The binder covers a surface of strands, helices and loops on its target, a nucleic-acid-binding protein from Nocardiopsaceae implicated in transcription termination. Arginines and lysines dominate this surface, interspersed with valines and a tyrosine.

The target sequence is: MSPRGRMGDNSAAPVRTCVGCKSKAAQSDLIRLALDGDAVVCDHARRLPGRGAYLHPDRRCWEAAQRRQVWPRVFRVKRALDISPAAEWFAAV

The starting design, an 80-residue minibinder, is: GNYFDVAVFATEAEINEATDAAMRIDPEAFIFYDDGPRPRIDPSGNLVAIGEVFFEFESEANFREFVAEVGKYYEIKEEQ

Modelled complex:
């Protein structure tokens, strides 16, 4: 259970900002990226705790995020991350 | 590091307006979300929390400008 949230009368899924192209979209239209140990994974069920970032299911947005080197900064880690699970998913879209 | 918690819960309108302000002040600001099942907050860096949305700035000056901007929104709301 998150101690933080949104409130109001908006019945649609929350809006998130794609970390690749920086455009807003409904959460339901985006893929949540989160850490599972040292791996960056697509968290389709939003089951993983901690920081999440969002991307369109589009290789261009994945590549933009990679060019910005976003994962160590978003997740606040200085160690190498295993991007293979996420990279494989975005290669198949 | 610098951390400012604006609100634990926020409306979609407040979040949308804050997002626009962050992108205007620093288009390279990182926006991420503590929206998983077991929330963990790491209050390091130049970090502002509004509801479940987190804004992180590399520049302390941009952080302070953003805090000042969103503070106007909350002060205006309280006065009304």
């Amino acid at each position: 259970m998150s101690p933080r949230g949104r409130m109001g009368d908006n019945s649609a899924a929350p809006v998130r900002t794609c970390v690749g192209c920086k455009s807003k979209a409904a959460q339901s239209d985006l893929i949540r990226l989160a850490l599972d140990g040292d791996a960056v994974v697509c968290d389709h069920a939003r089951r993983l705790p901690g920081r999440g970032a969002y991307l369109h299911p589009d290789r261009r947005c994945w590549e933009a995020a990679q060019r910005r080197q976003v994962w160590p900064r978003v997740f606040r880690v200085k160690r190498a991350l295993d991007i293979s699970p996420a990279a494989e998913w975005f290669a198949a879209v | 590091g610098n951390y400012f918690d604006v609100a634990v819960f926020a409306t979609e309108a407040e979040i949308n307006e804050a997002t626009d302000a962050a992108m205007r002040i620093d288009p390279e600001a990182f926006i991420f979300y503590d929206d998983g099942p077991r929330p963990r907050i790491d209050p390091s860096g130049n970090l502002v929390a509004i509801g479940e949305v987190f804004f992180e700035f590399e520049s302390e000056a941009n952080f302070r400008e953003f805090v000042a901007e969103v503070g106007k929104y909350y002060e205006i709301k309280e006065e009304q």

Initially, the binder's second strand lies across the site, with Y33 hydrogen-bonded backbone to backbone with target G52. Just beyond it, binder D35 forms salt bridges with target R16 and R32. The binder's first helix meets target K24, while its first strand follows the target's N-terminal segment around R4. All structures and effects on binding described here come from computational prediction and are plausible estimates, not measurements.

## Variant 1

In the A10V/E12K/F54L/E56F variant, predicted recognition of the target is about unchanged, and the starting design remains the running best. Binder position 10 loses its backbone hydrogen bonds, and positions 12 and 56 lose salt bridges to target R6 and R76. In a shifted pose, L54 and F56 rest against target R51 and R73, which may compensate.

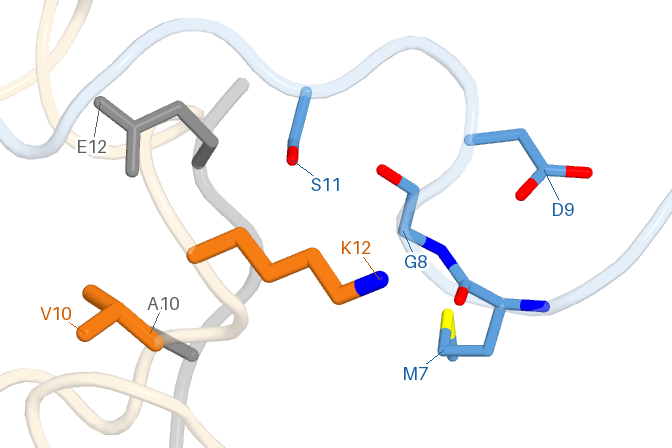
E12K and A10V near target M7, D9 and S11, with the old binder laid onto the new pose; old side chains are gray, new ones orange and target residues blue. The close-ups each come from a single predicted structure, whose polar contacts are dashed; the description keeps to bonds found in a majority of the models.

## Variant 2

For A10S/D35Y, we would expect weaker binding than the running best's. Binder D35 bridges to target R16 and R32 and hydrogen-bonds to target Y54, whereas the uncharged tyrosine only grazes this area. Losing the carboxylate is a likely cause, although the pose also shifts and position 10 loses its backbone bonds.

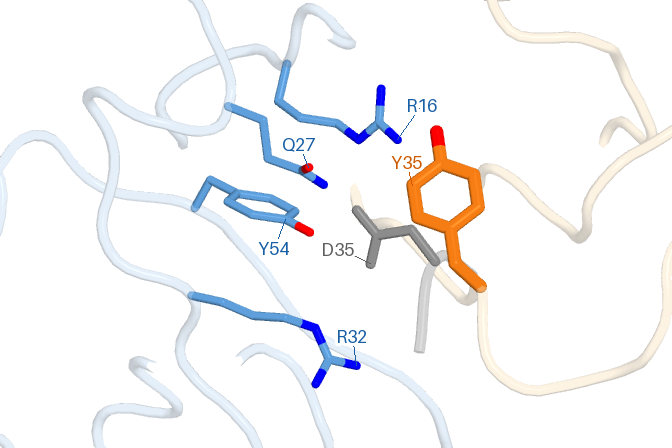
D35Y with target R16, Q27, R32 and Y54.

## Variant 3

Relative to the running best, I15M/E28M/Y33G/D42F greatly weakens the predicted association. The binder cannot be placed reliably, so only the old contacts offer clues. Glycine removes the ring that lies against target R16 and Y54 and may loosen the strand, while methionine cannot reproduce E28's salt bridges to target K22 and R68.

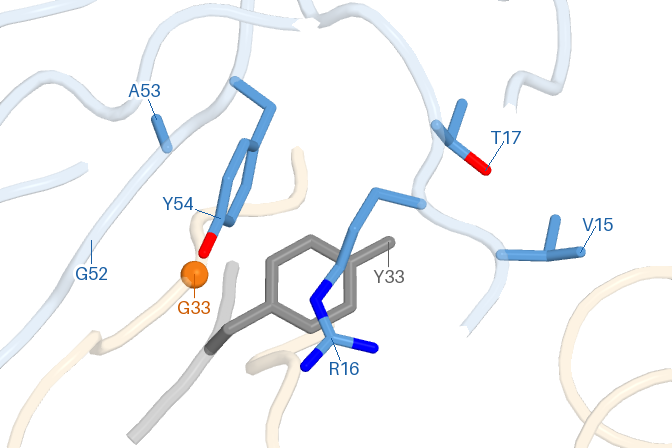
Y33G laid onto the earlier pose, near target R16, T17, G52 and Y54.

## Variant 4

In terms of predicted binding, Y33L/I50E is a step backward from the running best. Leucine preserves the packing against target R16 and Y54 and the backbone pairing with G52, but loses the hydrogen bond to the target's T17 backbone. This suggests a role for the tyrosine hydroxyl, though the pose shifts and binder E50, without a stable contact, could also contribute.

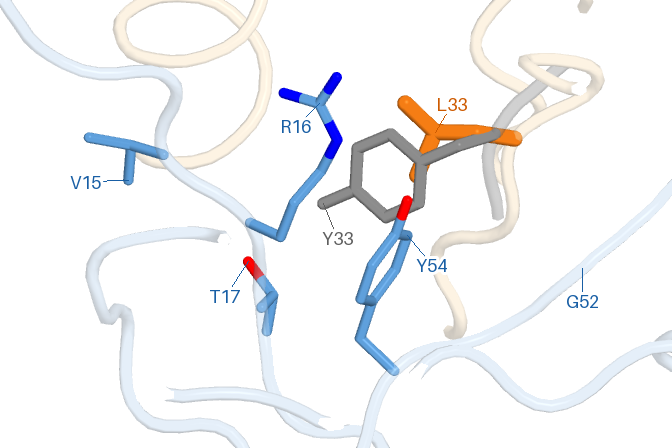
Y33L with target R16, T17, G52 and Y54.

## Variant 5

In the A29V/I31V/E52D/E56S variant, predicted recognition is far better, making it the running best. The backbone of binder V29 hydrogen-bonds to target K22, and V31 retains the packing against target T17. S56 exchanges a salt bridge with target R76 for hydrogen bonds to R73, while D52 gives up the bridge to target R16.

The pose shifts: the binder's first strand releases target R4, its Y3 meets target R73, and its E12 engages target P14 and R16. Shorter side chains may let the binder settle better onto the site, but no mutation can be credited individually.

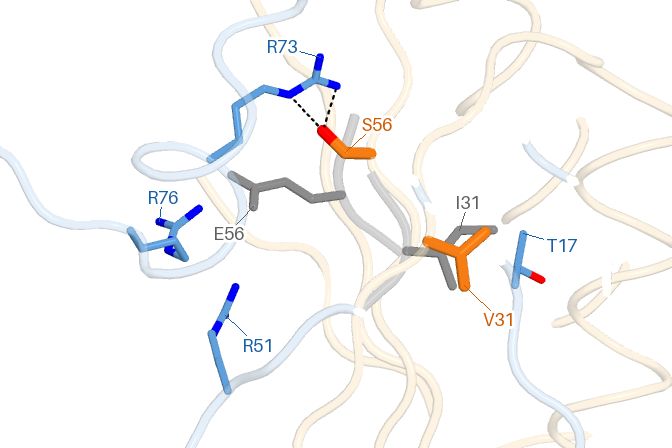
E56S and I31V with target T17, R51, R73 and R76.

## Variant 6

For E12R/E14W/D35I/F54R, we would expect much weaker binding than the running best's. No dependable pose emerges. The mutations remove the acids at binder positions 12 and 35 that pair with target R16, and introduce arginines at positions facing target R16 and R51. Attraction plausibly gives way to repulsion.

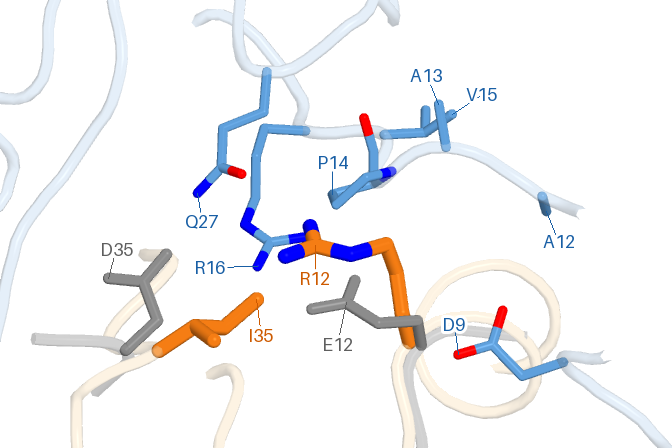
D35I and E12R laid onto the earlier pose, near target P14, V15, R16 and Q27.

## Variant 7

Relative to the running best, E17A/F30D/F54A/Y73D sharply weakens the modelled association. Binder F30 lies among target V19, K22, R68, V70 and R73; in the shifted pose, aspartate makes only a salt bridge to R73. Alanine at binder position 54 loses the packing against target R51. Either change could matter, as could indirect effects from binder positions 17 and 73, which make no stable target contact.

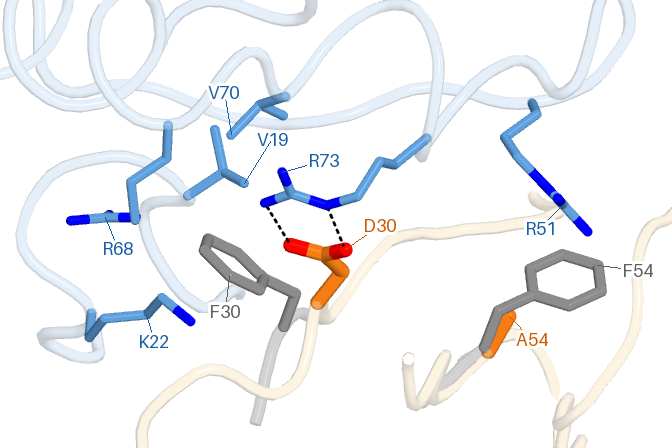
F30D and F54A with target V19, K22, R51, R68, V70 and R73.

## Variant 8

In terms of computed binding, R38Y/Y73D is a large step backward. Neither original residue holds the target steadily, and the new Y38 merely brushes target M1, P49 and G50, so local contacts explain little. The pose nevertheless shifts, undoing contacts made by binder Y3 and E12. Aspartate, a poor helix former, may disturb the binder's second helix.

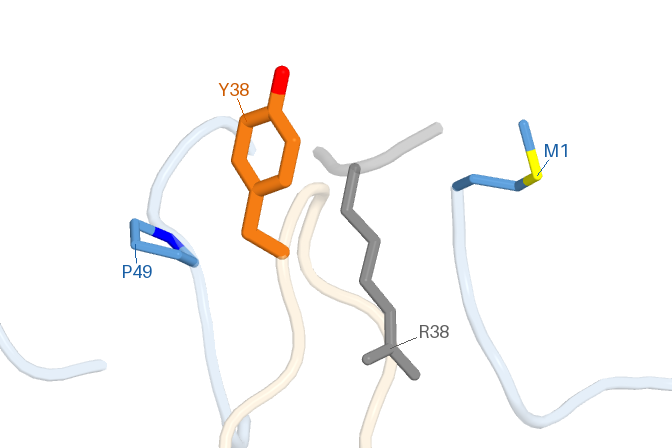
R38Y with target M1 and P49.

## Variant 9

In the N16L/S56Y variant, predicted recognition is far poorer than the running best's. Both mutations trade hydrogen bonds for packing: binder position 16 now leans on target V15 and K24, and position 56 on target R73 and R76. The pose shifts as well. The lost bonds to target K24 and R73 may matter, since side chains that merely touch these basic residues do not satisfy their polar groups.

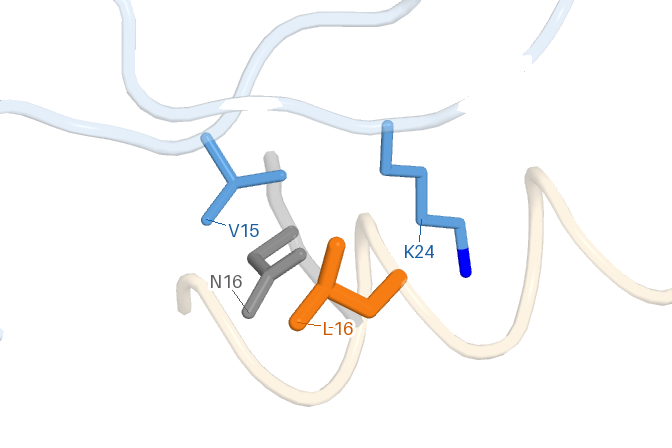
N16L with target V15 and K24.

## Variant 10

For A21V/F54V/N62D/K72P, we would expect binding to fall far below the running best's. Valine at binder position 54 scarcely reaches target R51, against which phenylalanine packs, and the pose moves. The other positions lack stable target contacts, but proline cannot donate a backbone hydrogen bond and may distort the binder's second helix.

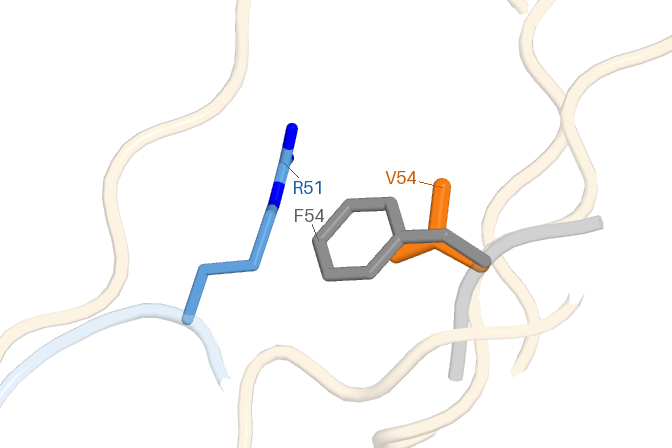
F54V with target R51.

## Variant 11

Relative to the running best, T11D/F30K/P37W/E58D greatly weakens the computed association. The resulting pose is too uncertain to interpret. Lysine at binder position 30 would bring positive charge among target K22, R68 and R73, a likely penalty. Tryptophan might also fit poorly where binder P37 meets target R47 and L48.

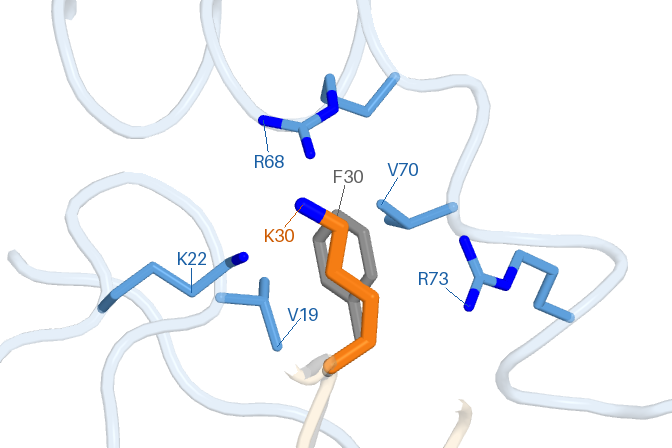
F30K laid onto the earlier pose, among target V19, K22, R68, V70 and R73.

## Variant 12

In terms of predicted binding, Y3V/F32I is a major setback. Binder position 3 still touches target R73, while position 32 keeps target V74 and exchanges R73 for R51. Binder D5 even gains a salt bridge to target R51. These contacts do not explain so large a decline, though small branched side chains may cover the surface less fully than aromatic rings.

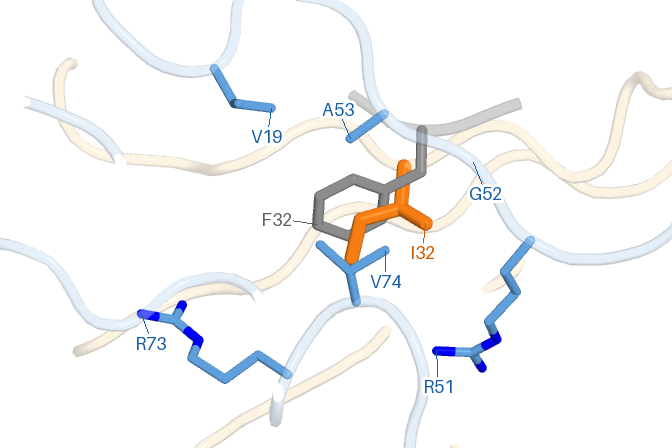
F32I with target V19, R51, R73 and V74.

## Variant 13

In the Y33Q/D34L variant, modelled recognition is far poorer than the running best's. The binder finds no well-defined placement. Glutamine can form hydrogen bonds but lacks the ring that rests on target R16 and Y54, and leucine removes an acid beside target G50. Both changes probably undermine the binder's central strand contacts.

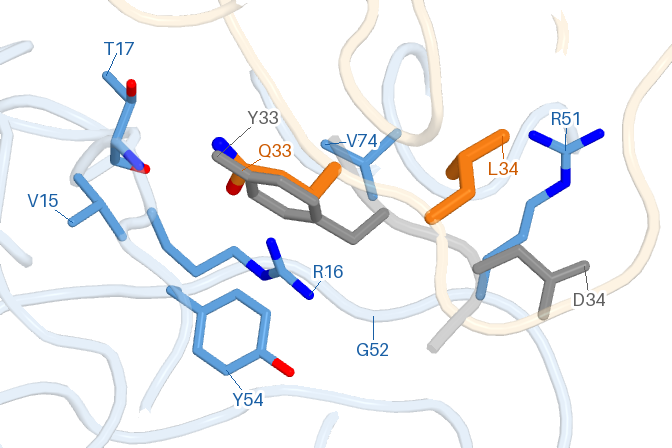
Y33Q and D34L with target R16, T17, R51, G52 and Y54.

## Variant 14

For E17D/D34I/F54Y/V70E, we would expect weaker binding than the running best's. Locally, little is lost: binder D17 gains a salt bridge to target R6, I34 touches target G50 and R51, and the new tyrosine keeps the packing against R51. The cost may lie elsewhere, as binder P37 leaves target R47 and binder E79 loses its bridge to target R76. Added charge at binder position 70 might also unsettle the fold.

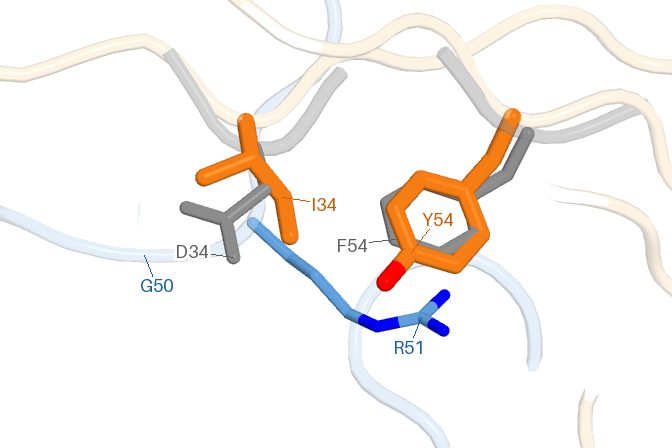
D34I and F54Y with target G50 and R51.

## Variant 15

Relative to the running best, V31R/E79I severely weakens the predicted association. Binder R31 still touches target T17, but isoleucine abolishes E79's salt bridges to target R51 and R76, and the pose shifts. Both mutations make the binder more positive, which probably suits this basic surface poorly.

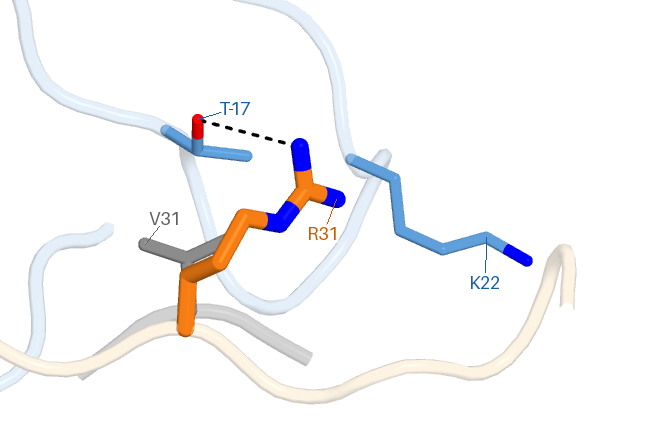
V31R with target T17 and K22.

## Variant 16

In terms of predicted binding, F30D/G36R is an improvement, and it becomes the running best. Binder D30 stays against target V19 and forms salt bridges with target K22, R68 and R73. Binder R36 makes no stable contact, and some interactions disappear, including binder E58's bridge to target R73.

Charge complementarity is the likeliest explanation, although G36R may help indirectly. In variant 7 the same aspartate reaches only target R73, suggesting that its value depends on the accompanying mutations and the pose.

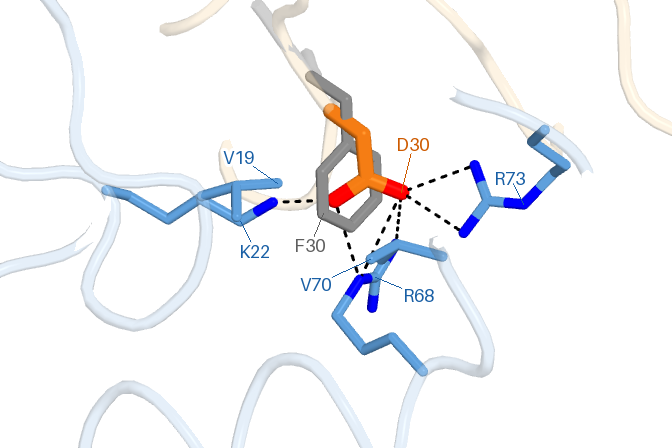
F30D with target V19, K22, R68, V70 and R73.

## Variant 17

In the N46E/F55Y variant, predicted recognition is poorer than the running best's. Both positions lie in the binder's fourth strand, and neither contacts the target steadily before or after mutation. Binder T19 loses its packing against target K24, but the contacts offer no direct link to these mutations.

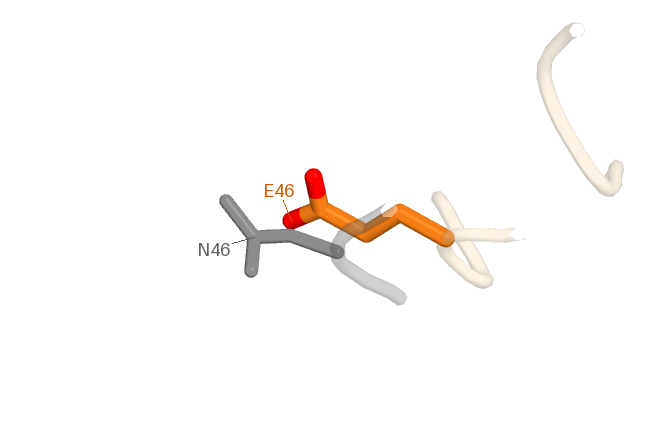
N46E, with no target residue near enough to be drawn.

## The resulting design and the target's preferences

The overall best is variant 16, which carries A29V/I31V/E52D/E56S together with F30D/G36R. It is predicted to bind far better than the starting design, and its interface is modelled with confidence.

Its sequence is: GNYFDVAVFATEAEINEATDAAMRIDPEVDVFYDDRPRPRIDPSGNLVAIGDVFFSFESEANFREFVAEVGKYYEIKEEQ

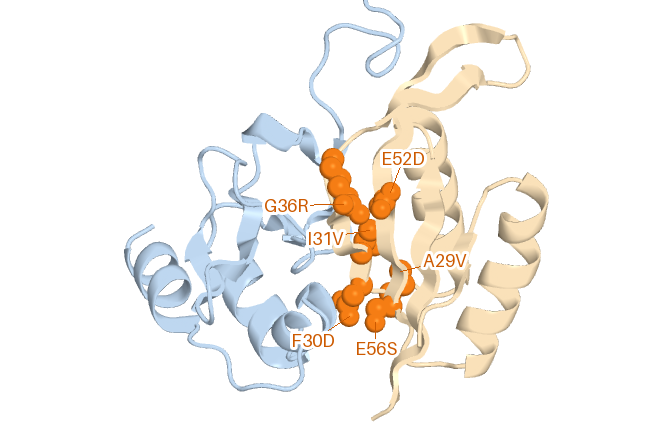
The whole final complex, with the target pale blue, the binder pale orange and side chains that differ from the start as orange spheres.

The predictions favor an interface carried by binder positions 29 to 35. In the best design, the backbone at 29 bonds to target K22, aspartate at 30 sits among target K22, R68 and R73, and valine at 31 covers target T17. Aromatic residues appear preferable next: phenylalanine at 32 against target V74, and tyrosine at 33, which combines packing against target R16 and Y54 with hydrogen bonds to the target backbone. Aspartates complete the stretch, at 34 beside target G50 and at 35 paired with target R16 and R32.

Around this core, the favored design has aromatic rings at binder positions 3 and 54 against target R73 and R51, and a small hydrogen-bonding serine at 56. Acids at binder positions 12, 20 and 79 meet target R16, K24 and the R51 and R76 pair, respectively.

Because every variant combines mutations, these preferences remain inferences. The predictions argue against placing positive charge opposite the target's basic residues, trimming the aromatic rings at binder positions 32 and 33, or putting proline or new acids into the binder's second helix. They favor an intact scaffold that presents carboxylates to the target's arginines and lysines while preserving the aromatic packing between them.